User: The target is an HNH domain-containing protein from a Pseudonocardiales bacterium, possibly just one domain of it.

Target sequence: MLRDQLDPAAAIRHAETVCLDSGKTNRTPCWICGRPIRYARAAVHRLIGVADGGDPTDPDNLVPAHRSCAPVPNSRRW

Starting nanobody: QVQLVESGGGLVQAGGSLRLSCAASGSISYNYYMGWYRQAPGKQRELVAAINSNGDVKYADSVKGRFTLSRDNAKNTVYLQMNSLKPEDTAVYYCNVYSGSDYWGQGTQVTVSS

Where does the nanobody sit?

Model: It covers the target's W31 to C33 loop, H45, L47, I48 and the stretch from P59 to V63, using both its CDR loops and its framework. Numbering is sequential along each chain, with no antibody scheme. All structures and binding outcomes here are computational estimates, not measurements.

User: What does A50Y/S53I/K58R do?

Model: These CDR2 edits are predicted to stabilize the complex and are carried forward. Like the lysine, R58 rests on target W31 and hydrogen-bonds to the P59 backbone, but it trades packing on L47 and V63 for further backbone bonds to D60 and L62. Arginine's multiple donors plausibly suit these carbonyls. Y50 packs against target L47, which alanine only grazes, while I53 stays in light contact. The whole pose shifts, and no single edit can take the credit.

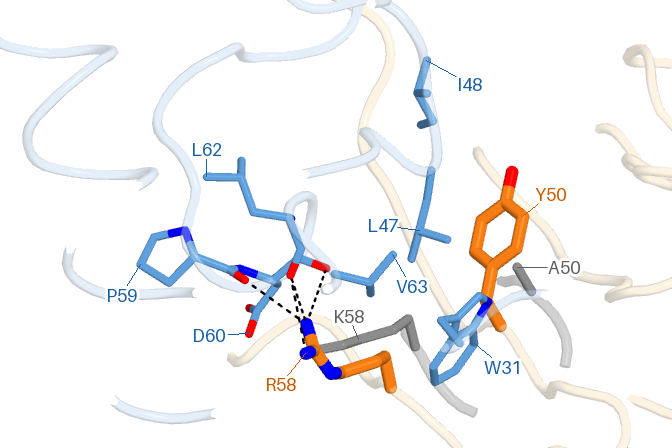
K58R and A50Y near target W31, L47, P59, D60 and L62, with old side chains gray, new ones orange and target residues blue. Only one of the repeated predictions is pictured each time, with dashes for its possible hydrogen bonds; the description keeps to bonds found in a majority of the models.

User: Building on that, what about Y50W/I51V/D56E/R58T?

Model: This step is predicted to destabilize the complex strongly and is dropped. The variant has no reliable placement, so its contacts are unknown. Threonine is probably too short for R58's bonds to the target backbone, and tryptophan may crowd target L47.

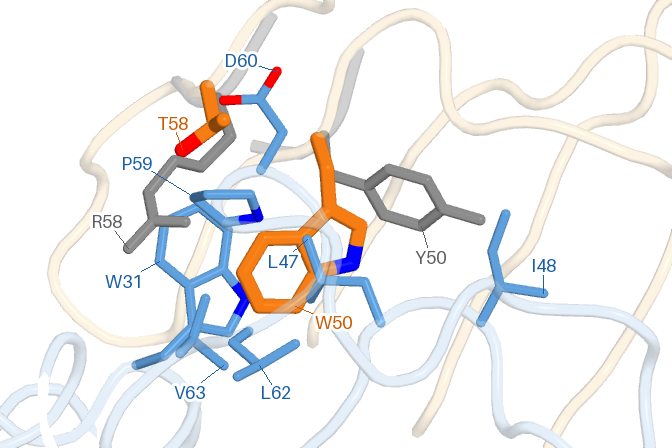
R58T and Y50W overlaid on the earlier pose, near target W31, L47 and D60.

User: How does Y33E/N52S/Y98W fare?

Model: Severe destabilization is predicted, with no dependable pose. In the best design so far, which stays in place, Y33 of CDR1 lies against target W31, I32, H45 and L47 and hydrogen-bonds to H45. Binder N52 bonds to the target's W31 backbone, and Y98 of CDR3 meets target I32 and H45. Glutamate seems poorly suited to Y33's largely nonpolar surroundings, though any of the edits could contribute.

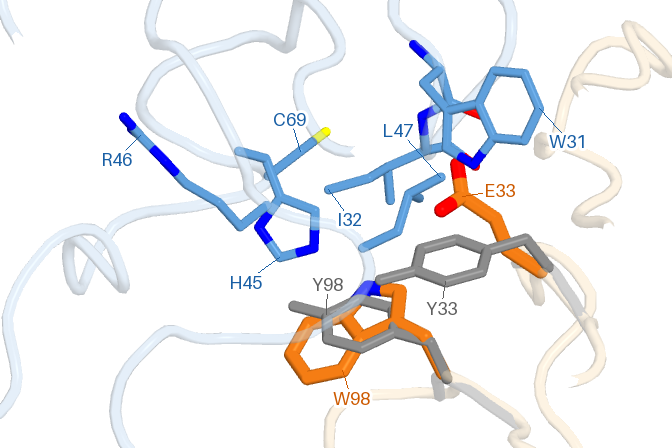
Y33E and Y98W overlaid on the earlier pose, near target W31, I32, H45 and L47.

User: And Y30G/Y50A/N54V/D56M?

Model: The combination is predicted to stabilize the complex and becomes the best design so far. Where D56 only brushes target W31, M56 lies against P29, a plausible nonpolar match. V54 exchanges a backbone hydrogen bond to target G34 for packing there. The restored A50 sits against target W31 instead of L47, and G30 in CDR1 gives up a faint touch on target C33. Binder N31, Y37 and R45 also regain packing, so the gain cannot be assigned to one edit.

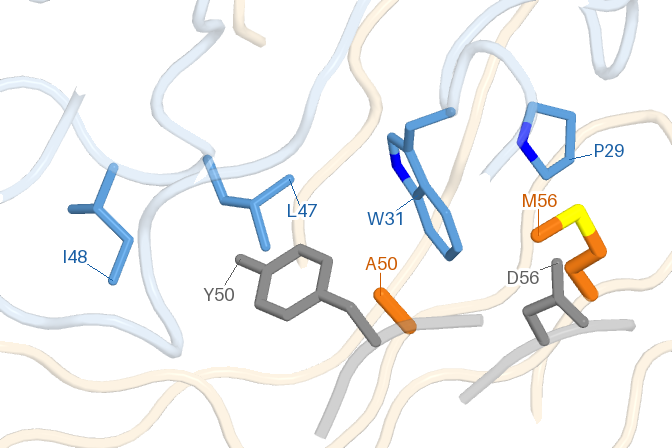
Y50A and D56M beside target P29, W31 and L47.

User: What happens with N31R alone?

Model: Predicted stability is essentially unchanged, so N31 stays. In CDR1, the asparagine contacts target I32 and C33, whereas arginine keeps only C33. Binder Y33 also loses target I32, suggesting some slack in the packing there.

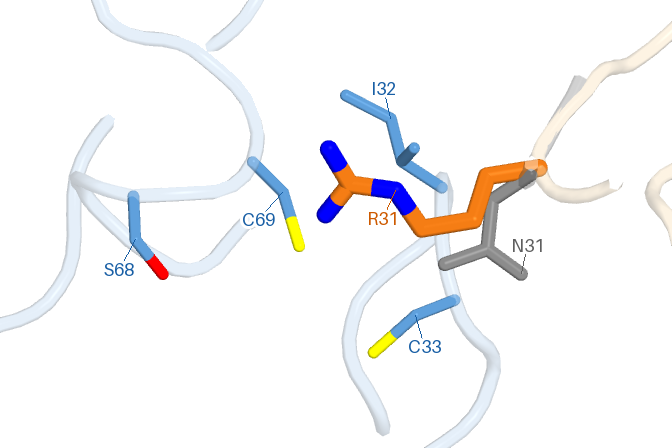
N31R beside target I32 and C33.

User: What about V57I?

Model: It is predicted to stabilize the complex, and I57 is carried forward. This CDR2 valine has no consistent target contact, and isoleucine merely grazes target W31. The gain belongs to this edit, but the contacts do not explain it.

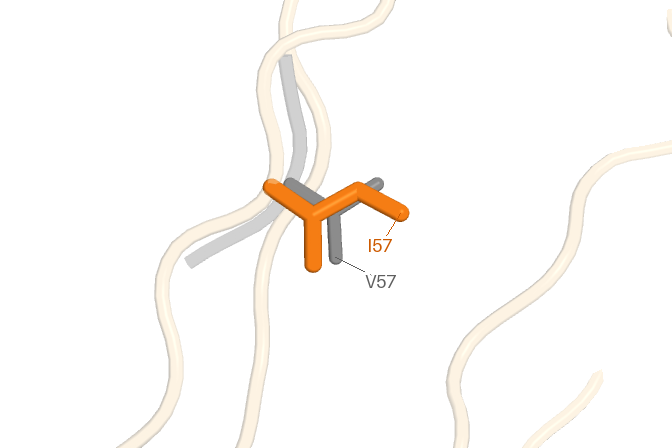
V57I, with no target residue close enough to draw.

User: What comes of Y33G/I51L/Y59F?

Model: The prediction is a much less stable complex, so the edits are discarded. Glycine removes all of Y33's packing and its hydrogen bond to target H45, and binder N31 and Y37 lose packing too. The conservative CDR2 edits keep their faint contacts with target W31 and D60, making the missing ring at 33 the likeliest cause.

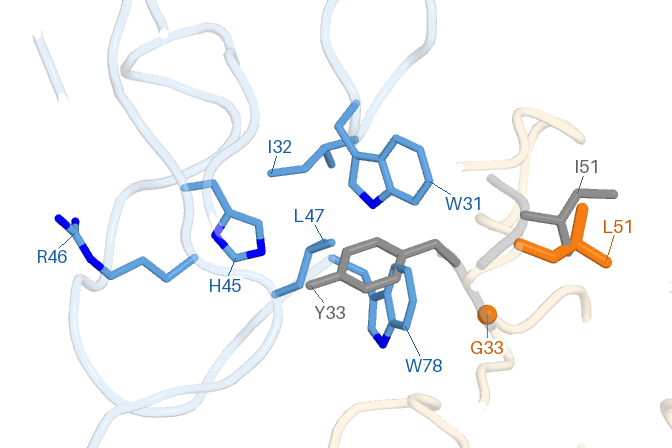
Y33G and I51L with target W31, I32, H45 and L47.

User: And Y98H?

Model: This is predicted to leave stability about the same, and Y98 remains. Tyrosine rests against target H45 while histidine only skims it, so that packing appears to contribute little.

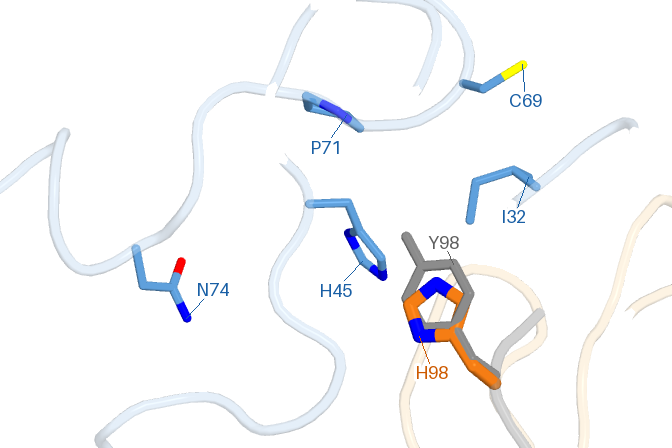
Y98H near target I32, H45 and P71.

User: How about N31H/R58E/Y59F/Y98R?

Model: These edits are predicted to destabilize the complex greatly and are not kept. No trustworthy pose emerges, but R58E is a reasonable suspect. Glutamate cannot donate arginine's hydrogen bonds to the target backbone, and it would bring negative charge toward target D60.

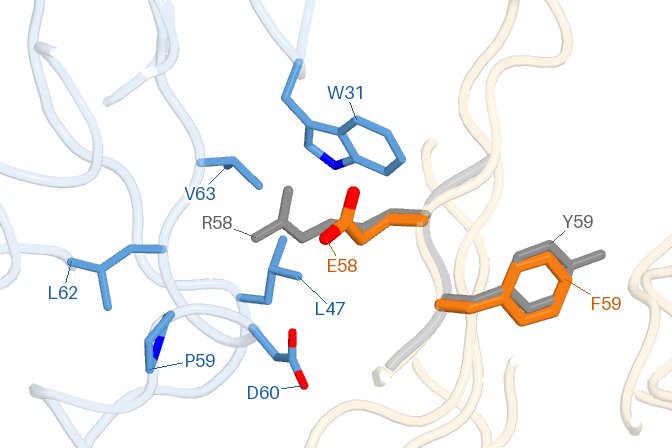
R58E and Y59F overlaid on the earlier pose, near target P59, D60 and L62.

User: What does Y33H/A50P/I53L/Y98R give?

Model: A large predicted destabilization rules it out. H33 retains only a light touch on target W31, probably because the smaller, more polar ring cannot fill tyrosine's place. L53 loses packing on target C33, and R98 only brushes target H45 and R46. P50 still meets target W31, although proline might strain the binder's backbone.

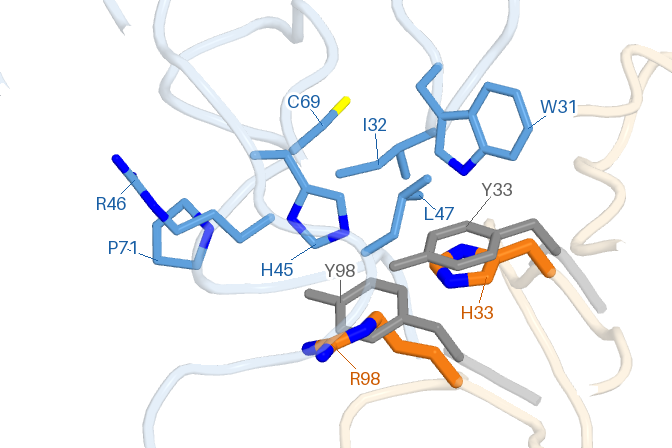
Y33H and Y98R with target W31, H45, R46 and L47.

User: What about N31W/A50L/R58H/D102H?

Model: The complex is predicted to be strongly destabilized, so the best design so far stands. Of R58's target backbone bonds, H58 keeps only the one to D60. Tryptophan at 31 leaves target I32 and C33, while L50 adds contact with target L47. H102 in CDR3 removes a negative charge near target D52, yet framework Q44, R45 and W104 lose contacts with target D55, G53 and D52, respectively. Loosening that loop may outweigh the added packing.

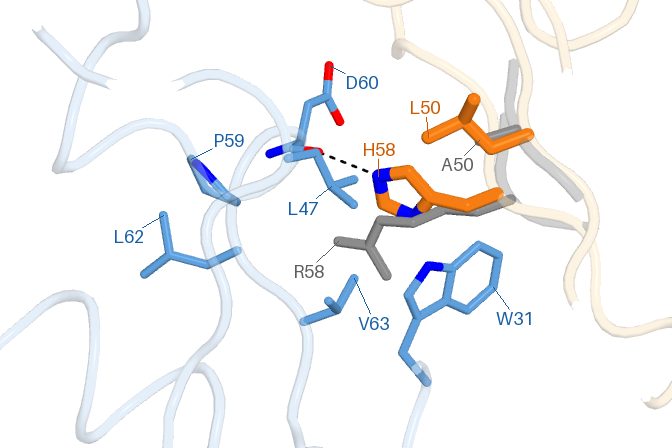
R58H and A50L beside target W31, L47, D60 and V63.

User: And N31V/R58K/S101T/D102S?

Model: Little change in stability is predicted, and none is adopted. K58 loses the backbone bonds but lies against target W31, L47, D60 and V63, which may compensate. V31, T101 and S102 make no lasting target contact. Losing N31's packing and removing D102's charge near target D52 thus show no net effect in this combination.

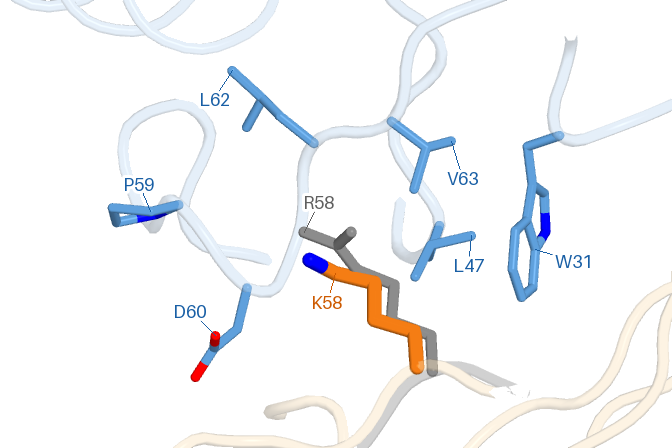
R58K with target W31, L47, D60 and V63.

User: How does I53S/M56D/R58K turn out?

Model: It is predicted to destabilize the complex sharply and is set aside. S53 swaps packing on target C33 for hydrogen bonds to the I32 backbone, D56 loses target P29, and K58 loses its backbone bonds and packing on target D60. Framework Q44, R45 and L47 also shed contacts. Since lysine is tolerated in the previous step, the polar edits at 53 and 56, or their combination with it, are more likely responsible.

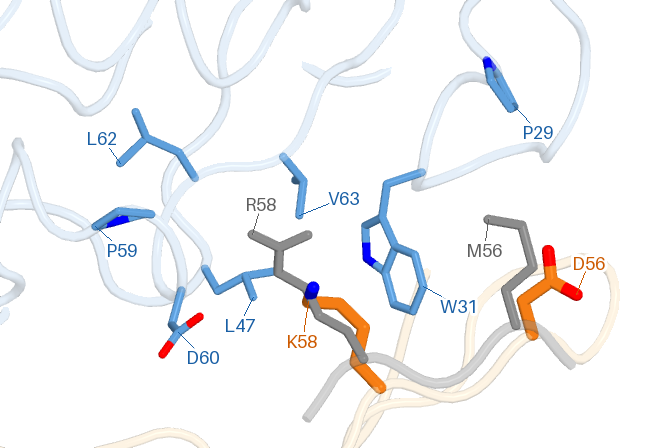
R58K and M56D near target P29, W31 and D60.

User: What is the effect of Y32R/R58M/Y98R?

Model: This step is predicted to destabilize the complex, though less severely, and is not kept. M58 preserves packing against target W31 and V63 but has no side-chain donor for the backbone bonds, a plausible cost. R32 in CDR1 gains packing on target I32 as binder N31 and Y33 lose theirs, and R98 hardly reaches target H45.

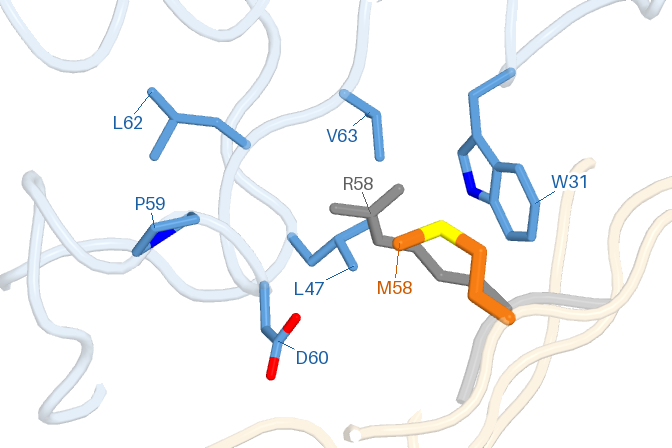
R58M beside target W31, D60 and V63.

User: What about N31Y/Y33W/N52V/I53N?

Model: Major destabilization is predicted, and the edits are dropped. With no convincing pose, the cause is uncertain. Tryptophan may not fit Y33's niche, and valine cannot reproduce N52's side-chain hydrogen bond to the target's W31 backbone.

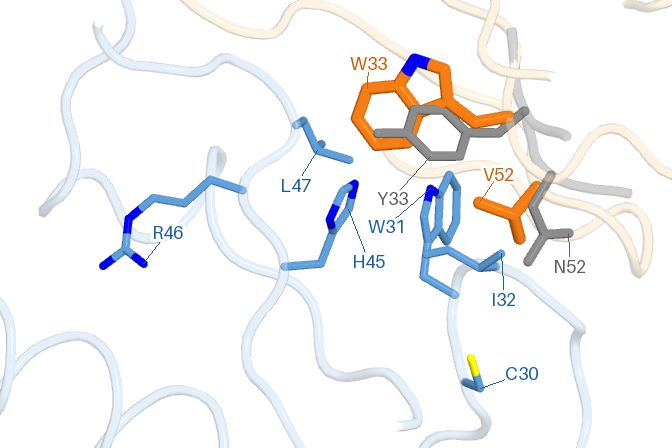
Y33W and N52V overlaid on the earlier pose, near target W31, I32 and H45.

User: And N31D/Y32M/A50I/I53T?

Model: Together they are predicted to destabilize the complex heavily, so none is retained. The edited positions explain little: each keeps its contacts, and I50 adds target L47. However, binder Q44, R45 and L47 lose contacts with target D55, G53 and L47, respectively. Isoleucine at 50 might displace the framework in this design, but bulk alone is no explanation, since Y50 is part of an earlier gain.

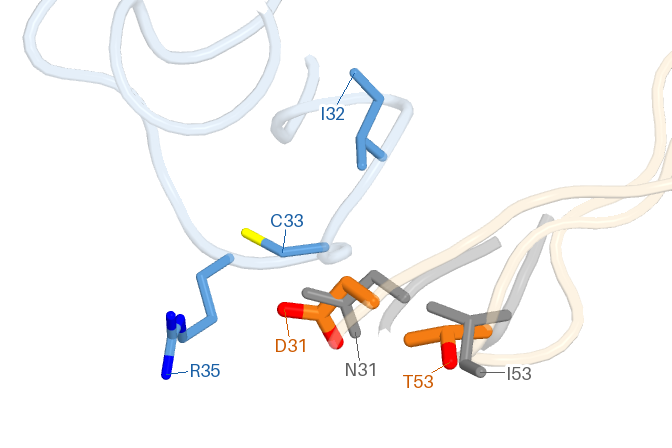
N31D and I53T beside target I32, C33 and R35.

User: What does Y32H do?

Model: It is predicted to be roughly neutral for the complex, so Y32 stays. Both rings only graze target I32, consistent with a peripheral position.

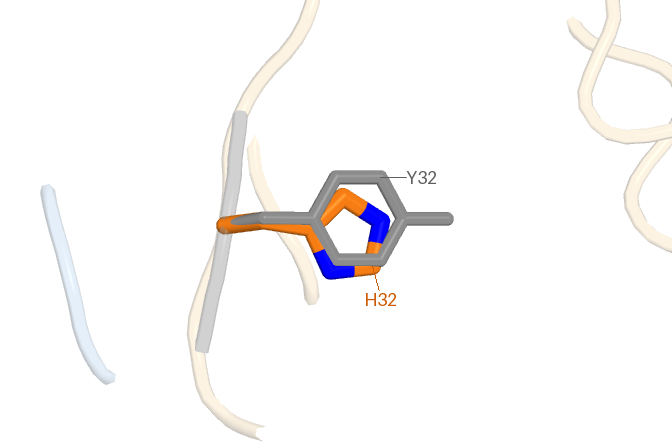
Y32H, with no target residue near enough to show.

User: How about M56A/R58K/D102S?

Model: Predicted stability holds about level, and the best design so far is unchanged. A56 gives up target P29, K58 again trades backbone bonds for packing on target L47 while keeping D60, and S102 removes the like charge near target D52. Methionine's contact therefore looks dispensable here, unless another edit offsets its loss.

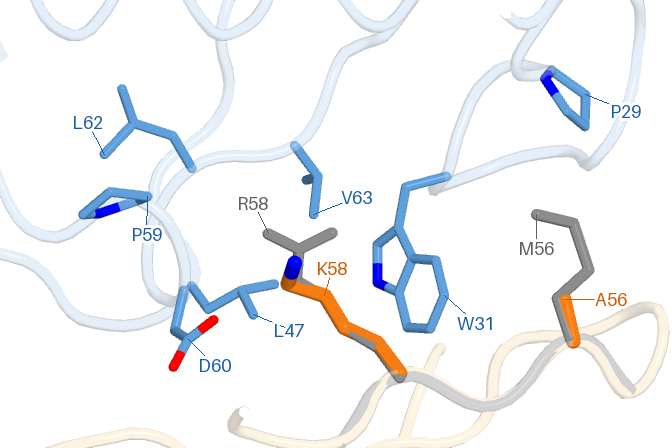
R58K and M56A near target P29, W31, L47 and D60.

User: Which design is best overall?

Model: The one reached with V57I, which carries Y30G/S53I/N54V/D56M/V57I/K58R relative to the start. It is predicted to form a far more stable complex, with a confidently modelled interface.

Final sequence: QVQLVESGGGLVQAGGSLRLSCAASGSISGNYYMGWYRQAPGKQRELVAAINIVGMIRYADSVKGRFTLSRDNAKNTVYLQMNSLKPEDTAVYYCNVYSGSDYWGQGTQVTVSS

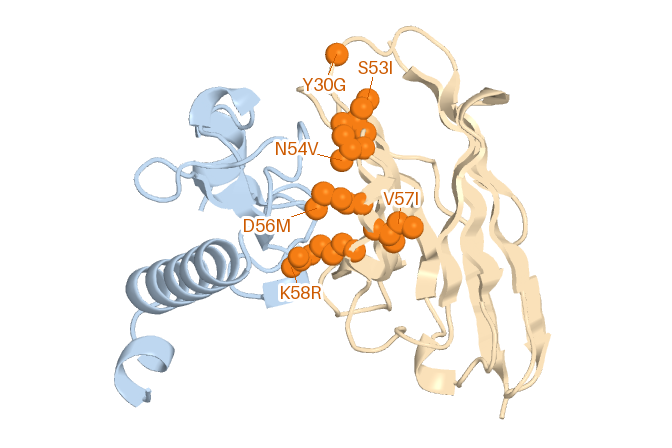
The whole final complex, with the target pale blue, the binder pale orange and side chains that differ from the start as orange spheres.

User: What does this target want from a binder?

Model: The predictions favor tyrosine at binder position 33, set among target W31, I32, H45 and L47. Every step replacing it fares far worse, though always alongside other edits. At 58 they favor a long, positive side chain: arginine bonds to the target backbone at P59, D60 and L62, and lysine sometimes serves as well. They also support keeping N52 against target W31, binder Y37 and L47 against target L47, and framework Q44, R45 and W104 on the target's D52 to D55 loop.

Around that core, the favored design has alanine at 50, isoleucine at 57, and nonpolar residues at 53, 54 and 56 facing target C33, G34 and P29. Of these, only I57 has an isolated predicted benefit. Binder positions 31, 32, 98 and 102 tolerate some change. The predictions argue against replacing Y33 or N52, putting short, acidic or uncharged residues at 58, making 53 and 56 polar together, and adding local packing at the expense of the framework contacts.